# Substitutions in a minibinder against a Bacteroidota glyoxalase family protein

Target, a glyoxalase family protein from Bacteroidota (possibly one domain of it): MQIKTLTPNLMVNNVAETIMYYNSILGFELVQTVPETPPYDWAMVSTDGLALMFQSVDSMKTEFKPLEQQATGGGLSFYLRVEGVEDLYEKLKGKVTVVNDLKESFYGMTEFSIQDLNGFVLTFAENLNPSVATESSKETEQN

Starting minibinder, 66 residues: MSESEKFVAEQRKIVEEAFAKAKIPAKKKKQLKAIALSAIDSSETDNPEEQERFRDLIYIFLAKLN

In silico complex, binder last:
Amino acid sequence: MQIKTLTPNLMVNNVAETIMYYNSILGFELVQTVPETPPYDWAMVSTDGLALMFQSVDSMKTEFKPLEQQATGGGLSFYLRVEGVEDLYEKLKGKVTVVNDLKESFYGMTEFSIQDLNGFVLTFAENLNPSVATESSKETEQN
Amino acid sequence: MSESEKFVAEQRKIVEEAFAKAKIPAKKKKQLKAIALSAIDSSETDNPEEQERFRDLIYIFLAKLN
Repeated sequence: MQIKTLTPNLMVNNVAETIMYYNSILGFELVQTVPETPPYDWAMVSTDGLALMFQSVDSMKTEFKPLEQQATGGGLSFYLRVEGVEDLYEKLKGKVTVVNDLKESFYGMTEFSIQDLNGFVLTFAENLNPSVATESSKETEQN
Repeated sequence: MSESEKFVAEQRKIVEEAFAKAKIPAKKKKQLKAIALSAIDSSETDNPEEQERFRDLIYIFLAKLN
């Protein structure tokens, strides 16, 4: 057996609103909805070969009995490697709920975190300090 | 008309005008327009900060049609 892909399926309060949020914030494009006209039970969005699925609370709880008592947004977070994290932070602050402001982490990533409209936490991170550039001889040369 | 009803009507008009100008395939246009209108109708709020955030998201969504 070989796993070929992983596509997160997020339980959401409103599928249409979530599509618009992820398109506006992250530039995800609509791939498909079910049904084709509202109200929607499910959707897929994608950007550069990465995909997400959104499923309404009612549809997802009907399909997966263990989720009947779950709230949206709990139990996981997303870590997204991006290019242009500083520009993204400036673009998004004031438009979204920021839960961690832009900072350099102890593991060397420049990152910030938001909470989406459904309660999911997303962290956007970029390596602005490549480990090769920070090692030994290169640091000595920059002094 | 209430402030939330004015907000919804304003956003619906903006969406209708943007999709009238859009140069995208008819099936895609119908799908994306339905998504925007459905989101507007389900996001009614009297909270001015939520309205402003929603306006920004709608604007960005529509700007990508061209």

The site centers on a helical stretch of the target, where A16, I19, M20 and Y21 offer nonpolar surface among the polar E17, N23 and S24. Beside it lie the target's strand residues E29 and L30 and its loop residues N14, P38, P39 and Y40.

The starting binder meets this surface with A34, I35, S38, A39 and S42 from helix 2, and F54, L57, I58, I60, F61 and K64 from helix 3. All structures and binding effects described here are computed, and would need experiments to confirm them.

## Q31G

The first mutant carries Q31G, and it is predicted to bind more loosely than the starting design. Binder Q31, in helix 2, only grazes target L30 and Y40. The glycine mutant cannot be placed on the target with confidence, so its contacts are unknown. Glycine removes the side chain and tends to destabilize helices, either of which could explain the loss. The starting design remains the running best.

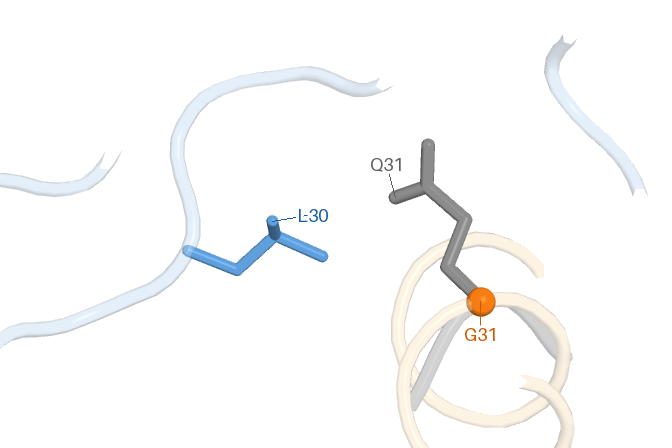
Q31G beside target L30, with the mutant laid onto the earlier design's pose, the old side chain in gray, the new residue in orange and the target in blue. These views use one predicted model apiece and draw its polar contacts as dashes; only those that persist from model to model count as bonds in the text.

## I60A

I60A probably improves binding, according to the prediction. In helix 3, binder I60 rests against target S24 and K95, whereas alanine just brushes S24. Binder K64 also gains packing against target N23. The smaller side chain may let helix 3 settle into a better position along the target helix. I60A is carried forward.

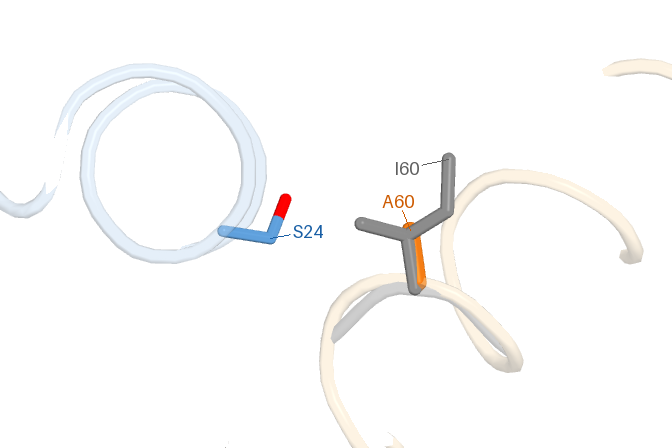
I60A beside target S24, with the old binder laid onto the new pose.

## S42N

S42N is expected to leave complex formation essentially unaffected. The serine in binder helix 2 forms a hydrogen bond with target N14, which asparagine meets only lightly. That bond seems to contribute little, perhaps because water can satisfy the same groups. The running best keeps S42.

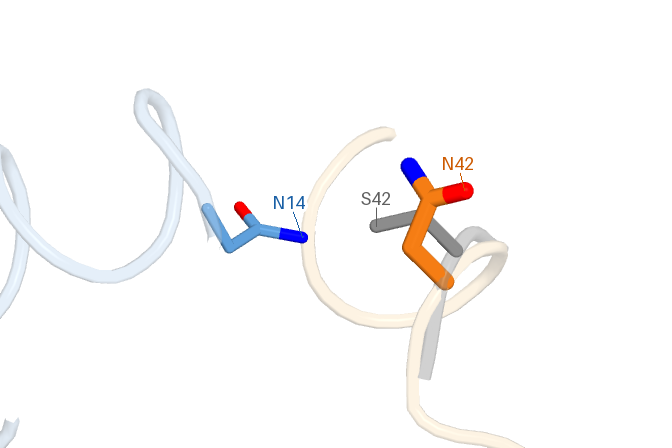
S42N and target N14.

## K28N

With K28N, the modelled binder holds the target less tightly than the running best does. Binder K28, in helix 2, makes marginal contact with target E29, and asparagine has no consistent partner. Opposite charges attract even without close packing, so losing the long, positive side chain is a plausible cause. K28 stays.

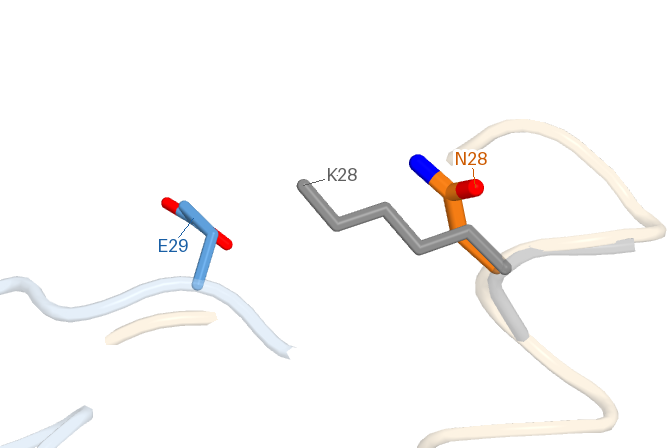
K28N and target E29.

## F61L

F61L is predicted to impair binding severely. The ring of binder F61, in helix 3, lies against target M20 and N23, while the leucine mutant yields no reliable bound arrangement. Aromatic rings pair well with methionine, and leucine, although also hydrophobic, probably lacks the reach and flat face to cover this patch. The substitution is dropped.

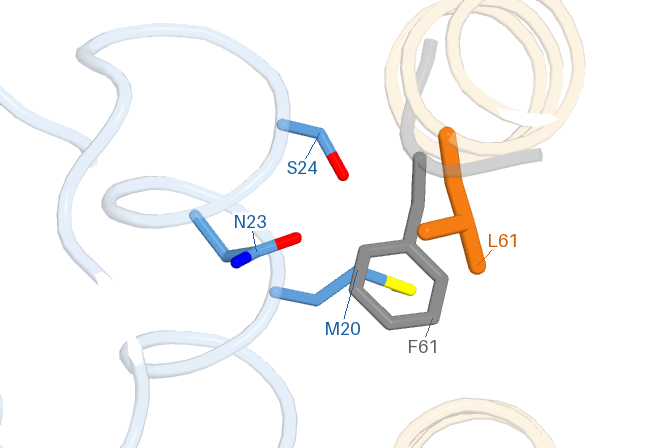
F61L with target M20, N23 and S24.

## L57F

L57F likely disfavors complex formation, by a large computed margin. In the running best, binder L57 in helix 3 sits against target E17, M20 and Y21. Phenylalanine instead meets target Y21, S24 and I25, with a backbone hydrogen bond to S24, much as leucine does in the starting design.

Binder A60 gains packing on target S24, but binder I35 loses target M20 and binder K64 loses target S24. The larger ring appears to shift the binder, at a cost to both helices. L57 is retained.

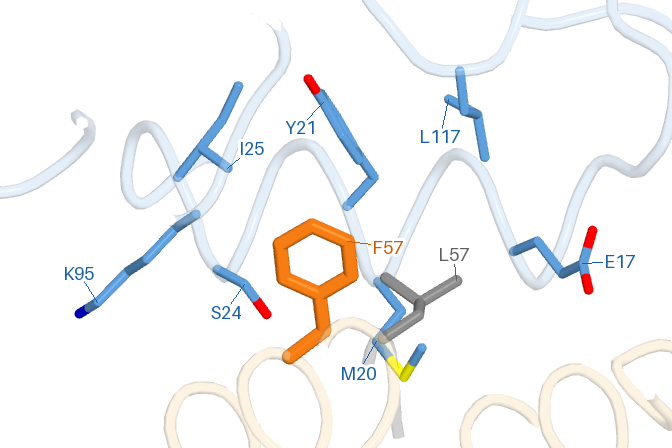
L57F among target residues including E17, M20, Y21, S24 and I25.

## S2T

The S2T mutant is predicted to bind about as tightly as the running best. Position 2 lies in a loop at the binder's N-terminus, where neither serine nor threonine keeps any contact with the target. A conservative change away from the interface has little to act on, and it is not carried forward.

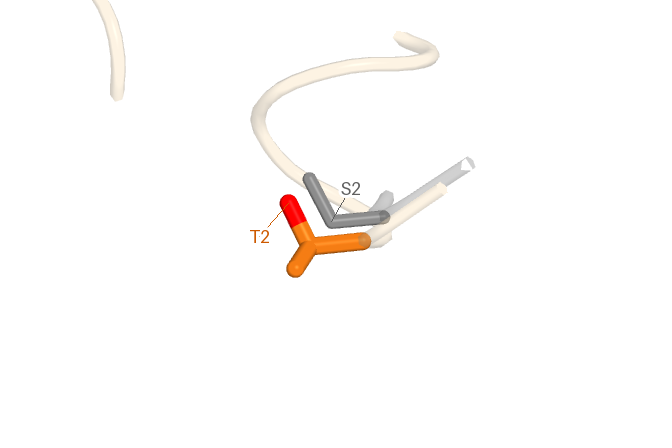
S2T, with no target residue near enough to be drawn.

## I35Y

I35Y is expected to weaken binding greatly. From helix 2, binder I35 fits among target A16, I19, M20, L30 and Y40, a hydrophobic patch where helix, strand and loop meet. No dependable pose emerges for the tyrosine mutant. Its long ring and polar hydroxyl are probably hard to accommodate in a space that suits a compact aliphatic side chain. The running best keeps I35.

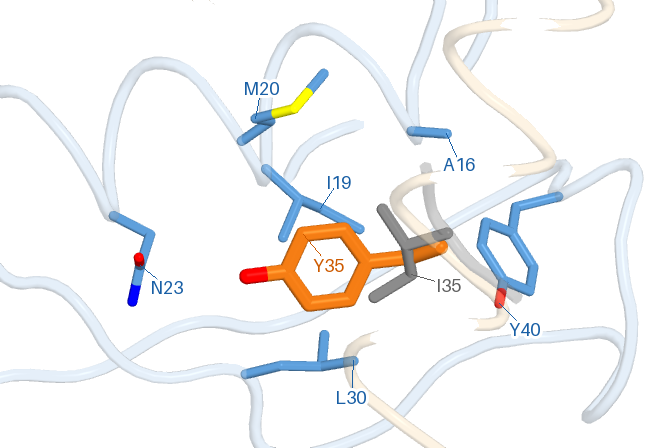
I35Y with target A16, I19, M20, N23, L30 and Y40.

## L32Y

L32Y likely favors formation of the modelled complex. Leucine at this position in binder helix 2 has no lasting contact with the target. Tyrosine packs against target L30 and forms hydrogen bonds with target E29 and the backbone of L30. The gain plausibly comes from tying an unused position to the target's strand, which offers partners for both the ring and its hydroxyl. The running best becomes L32Y/I60A.

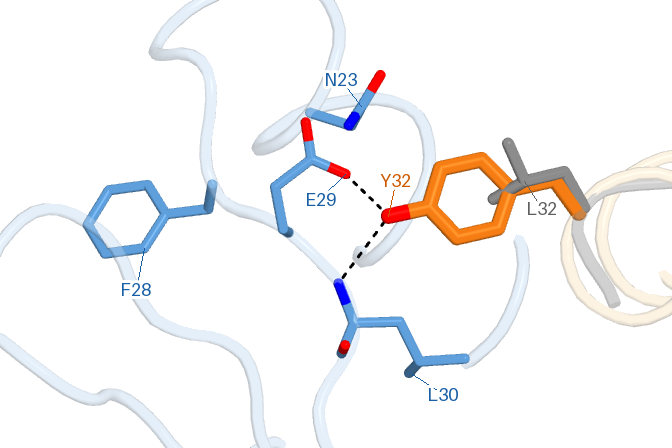
L32Y with target N23, F28, E29 and L30.

## S38E

Next comes S38E, whose predicted affinity is about that of the running best. Binder S38, in helix 2, contacts target P38, while glutamate extends across target A16, P38, P39 and Y40. Elsewhere, a salt bridge between binder R53 and target E17 disappears. The wider contact may bring little because it puts a charge beside a mostly nonpolar surface. S38 stays.

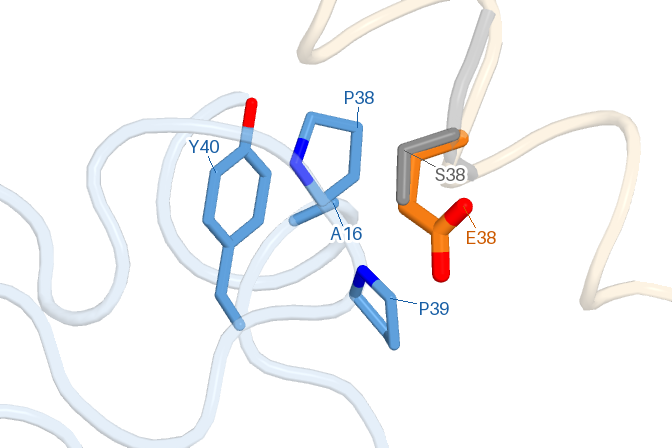
S38E with target A16, P38, P39 and Y40.

## I35L

I35L is computed to impair binding. Leucine in binder helix 2 preserves the contacts with target A16, I19 and M20 but gives up those with L30 and Y40. The two side chains are the same size, so the branching of isoleucine seems to be what lets it span the patch. The penalty is smaller than with tyrosine, consistent with leucine being a partial fit. I35 is retained.

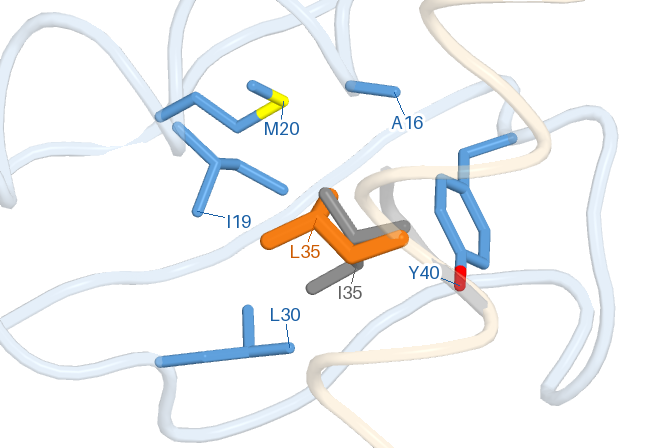
I35L with target A16, I19, M20, L30 and Y40.

## I58L

I58L is predicted to favor complex formation. Both side chains reach from binder helix 3 to target M20, and the salt bridge from binder R53 to target E17 is lost, so the contacts do not explain the gain. Leucine's greater preference for helices, or a closer fit to the methionine, may contribute. The running best becomes L32Y/I58L/I60A.

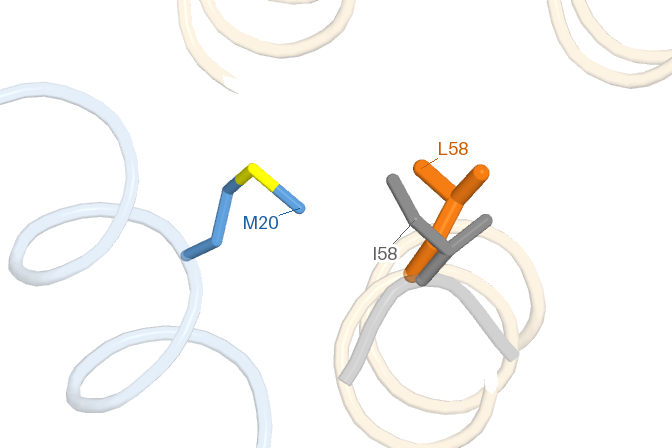
I58L and target M20.

## S38E again

Evaluated with L58 in place, S38E gives a binder expected to be about as tight as the running best. Glutamate again widens the contact from target P38 to include A16, P39 and Y40, and this time binder S43 gains a hydrogen bond to target E17. The salt bridge from binder R53 is already absent, so its loss is unlikely to be all that holds glutamate back. The substitution is left out.

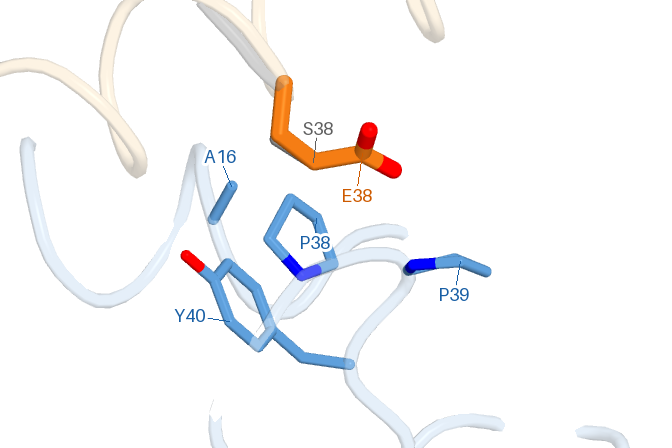
S38E in the L58 background, with target A16, P38, P39 and Y40.

## Y59K

Y59K probably makes no difference to predicted binding. Although it sits in binder helix 3 next to L58, neither tyrosine nor lysine engages the target steadily. The position presumably faces away from the interface, which would explain its tolerance of a charge in place of a ring. The running best keeps Y59.

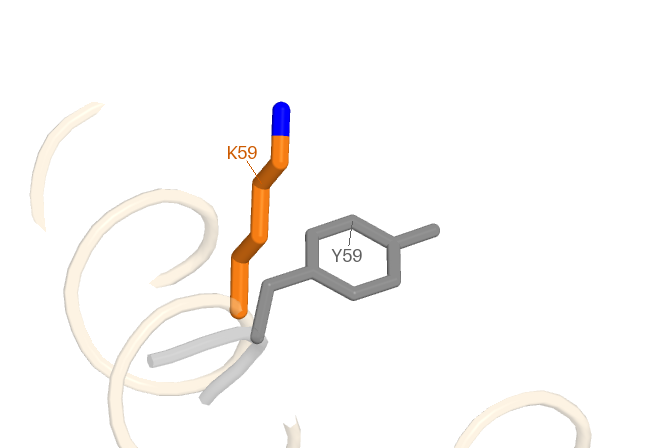
Y59K, with no target residue close enough to show.

## A34Q

A34Q likely leaves complex formation unchanged in the prediction. The alanine in binder helix 2 only skims target P38 and Y40. Glutamine packs against target T37 and P38, and forms hydrogen bonds with target Y40 and the backbone of E36. The cost of ordering a flexible side chain and stripping its water may cancel what these contacts offer. A34 stays.

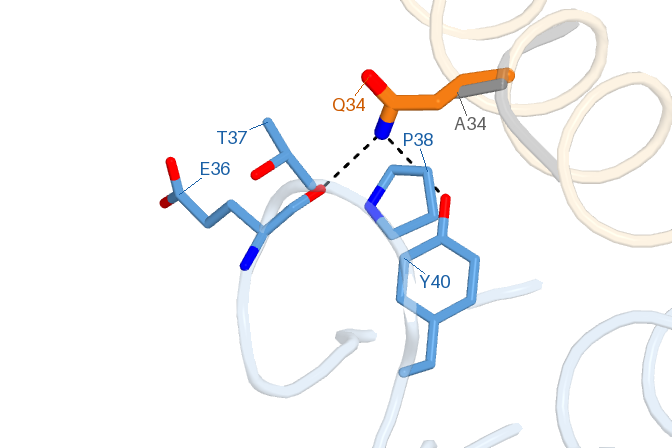
A34Q with target E36, T37, P38 and Y40.

## A39H

The A39H mutant is predicted to be a far looser binder than the running best. Binder A39, in helix 2, sits against target A16 and E17, whereas histidine contacts E17 and M20. Binder I35 also loses target L30, and binder F54 loses target E17. The ring probably acts as a wedge where alanine allows a close approach. The substitution is dropped.

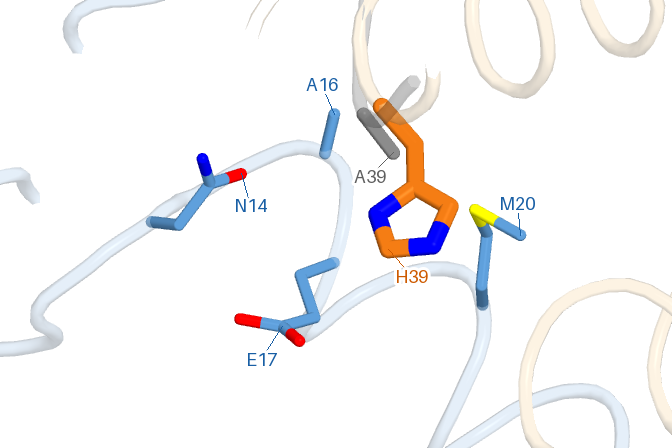
A39H with target N14, A16, E17 and M20.

## The resulting design and what the target wants

The best design overall is L32Y/I58L/I60A, which is predicted to bind far better than the starting design.

Final sequence: MSESEKFVAEQRKIVEEAFAKAKIPAKKKKQYKAIALSAIDSSETDNPEEQERFRDLLYAFLAKLN

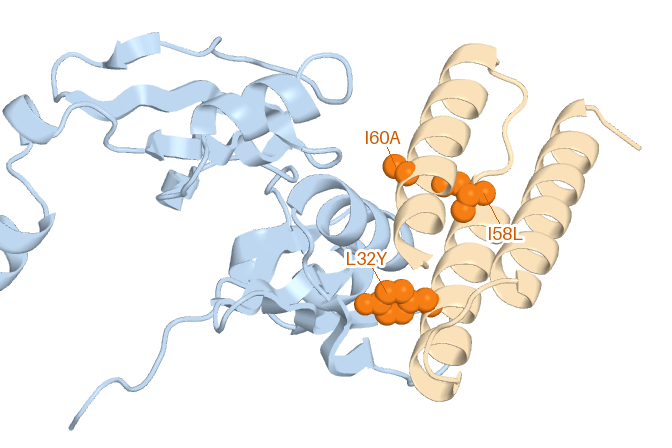
The whole final complex, with the target in pale blue, the binder in pale orange and the side chains that differ from the start as orange spheres.

The predictions favor a closely fitted hydrophobic interface around target M20. On the binder, that means isoleucine at 35 to span the patch from target A16 to L30 and Y40, leucine at 57 and 58, and phenylalanine at 61. They also favor small side chains at binder positions 39 and 60, where alanine appears to let the helices sit close to the target.

Along the target's strand, the favored binder residues are tyrosine at 32, hydrogen bonded to target E29 and the L30 backbone, and lysine at 28, which forms a salt bridge with E29 in the final model. Binder Q31 rests on target L30 there and is preferred over glycine.

The largest predicted penalties come from putting rings at binder positions 35, 39 or 57, or removing the ring at 61, and even leucine at 35 is disfavored. Extra contacts from binder positions 34 and 38 to the target loop around P38 bring no computed benefit, and the substitutions tried at binder positions 2, 42 and 59 matter little.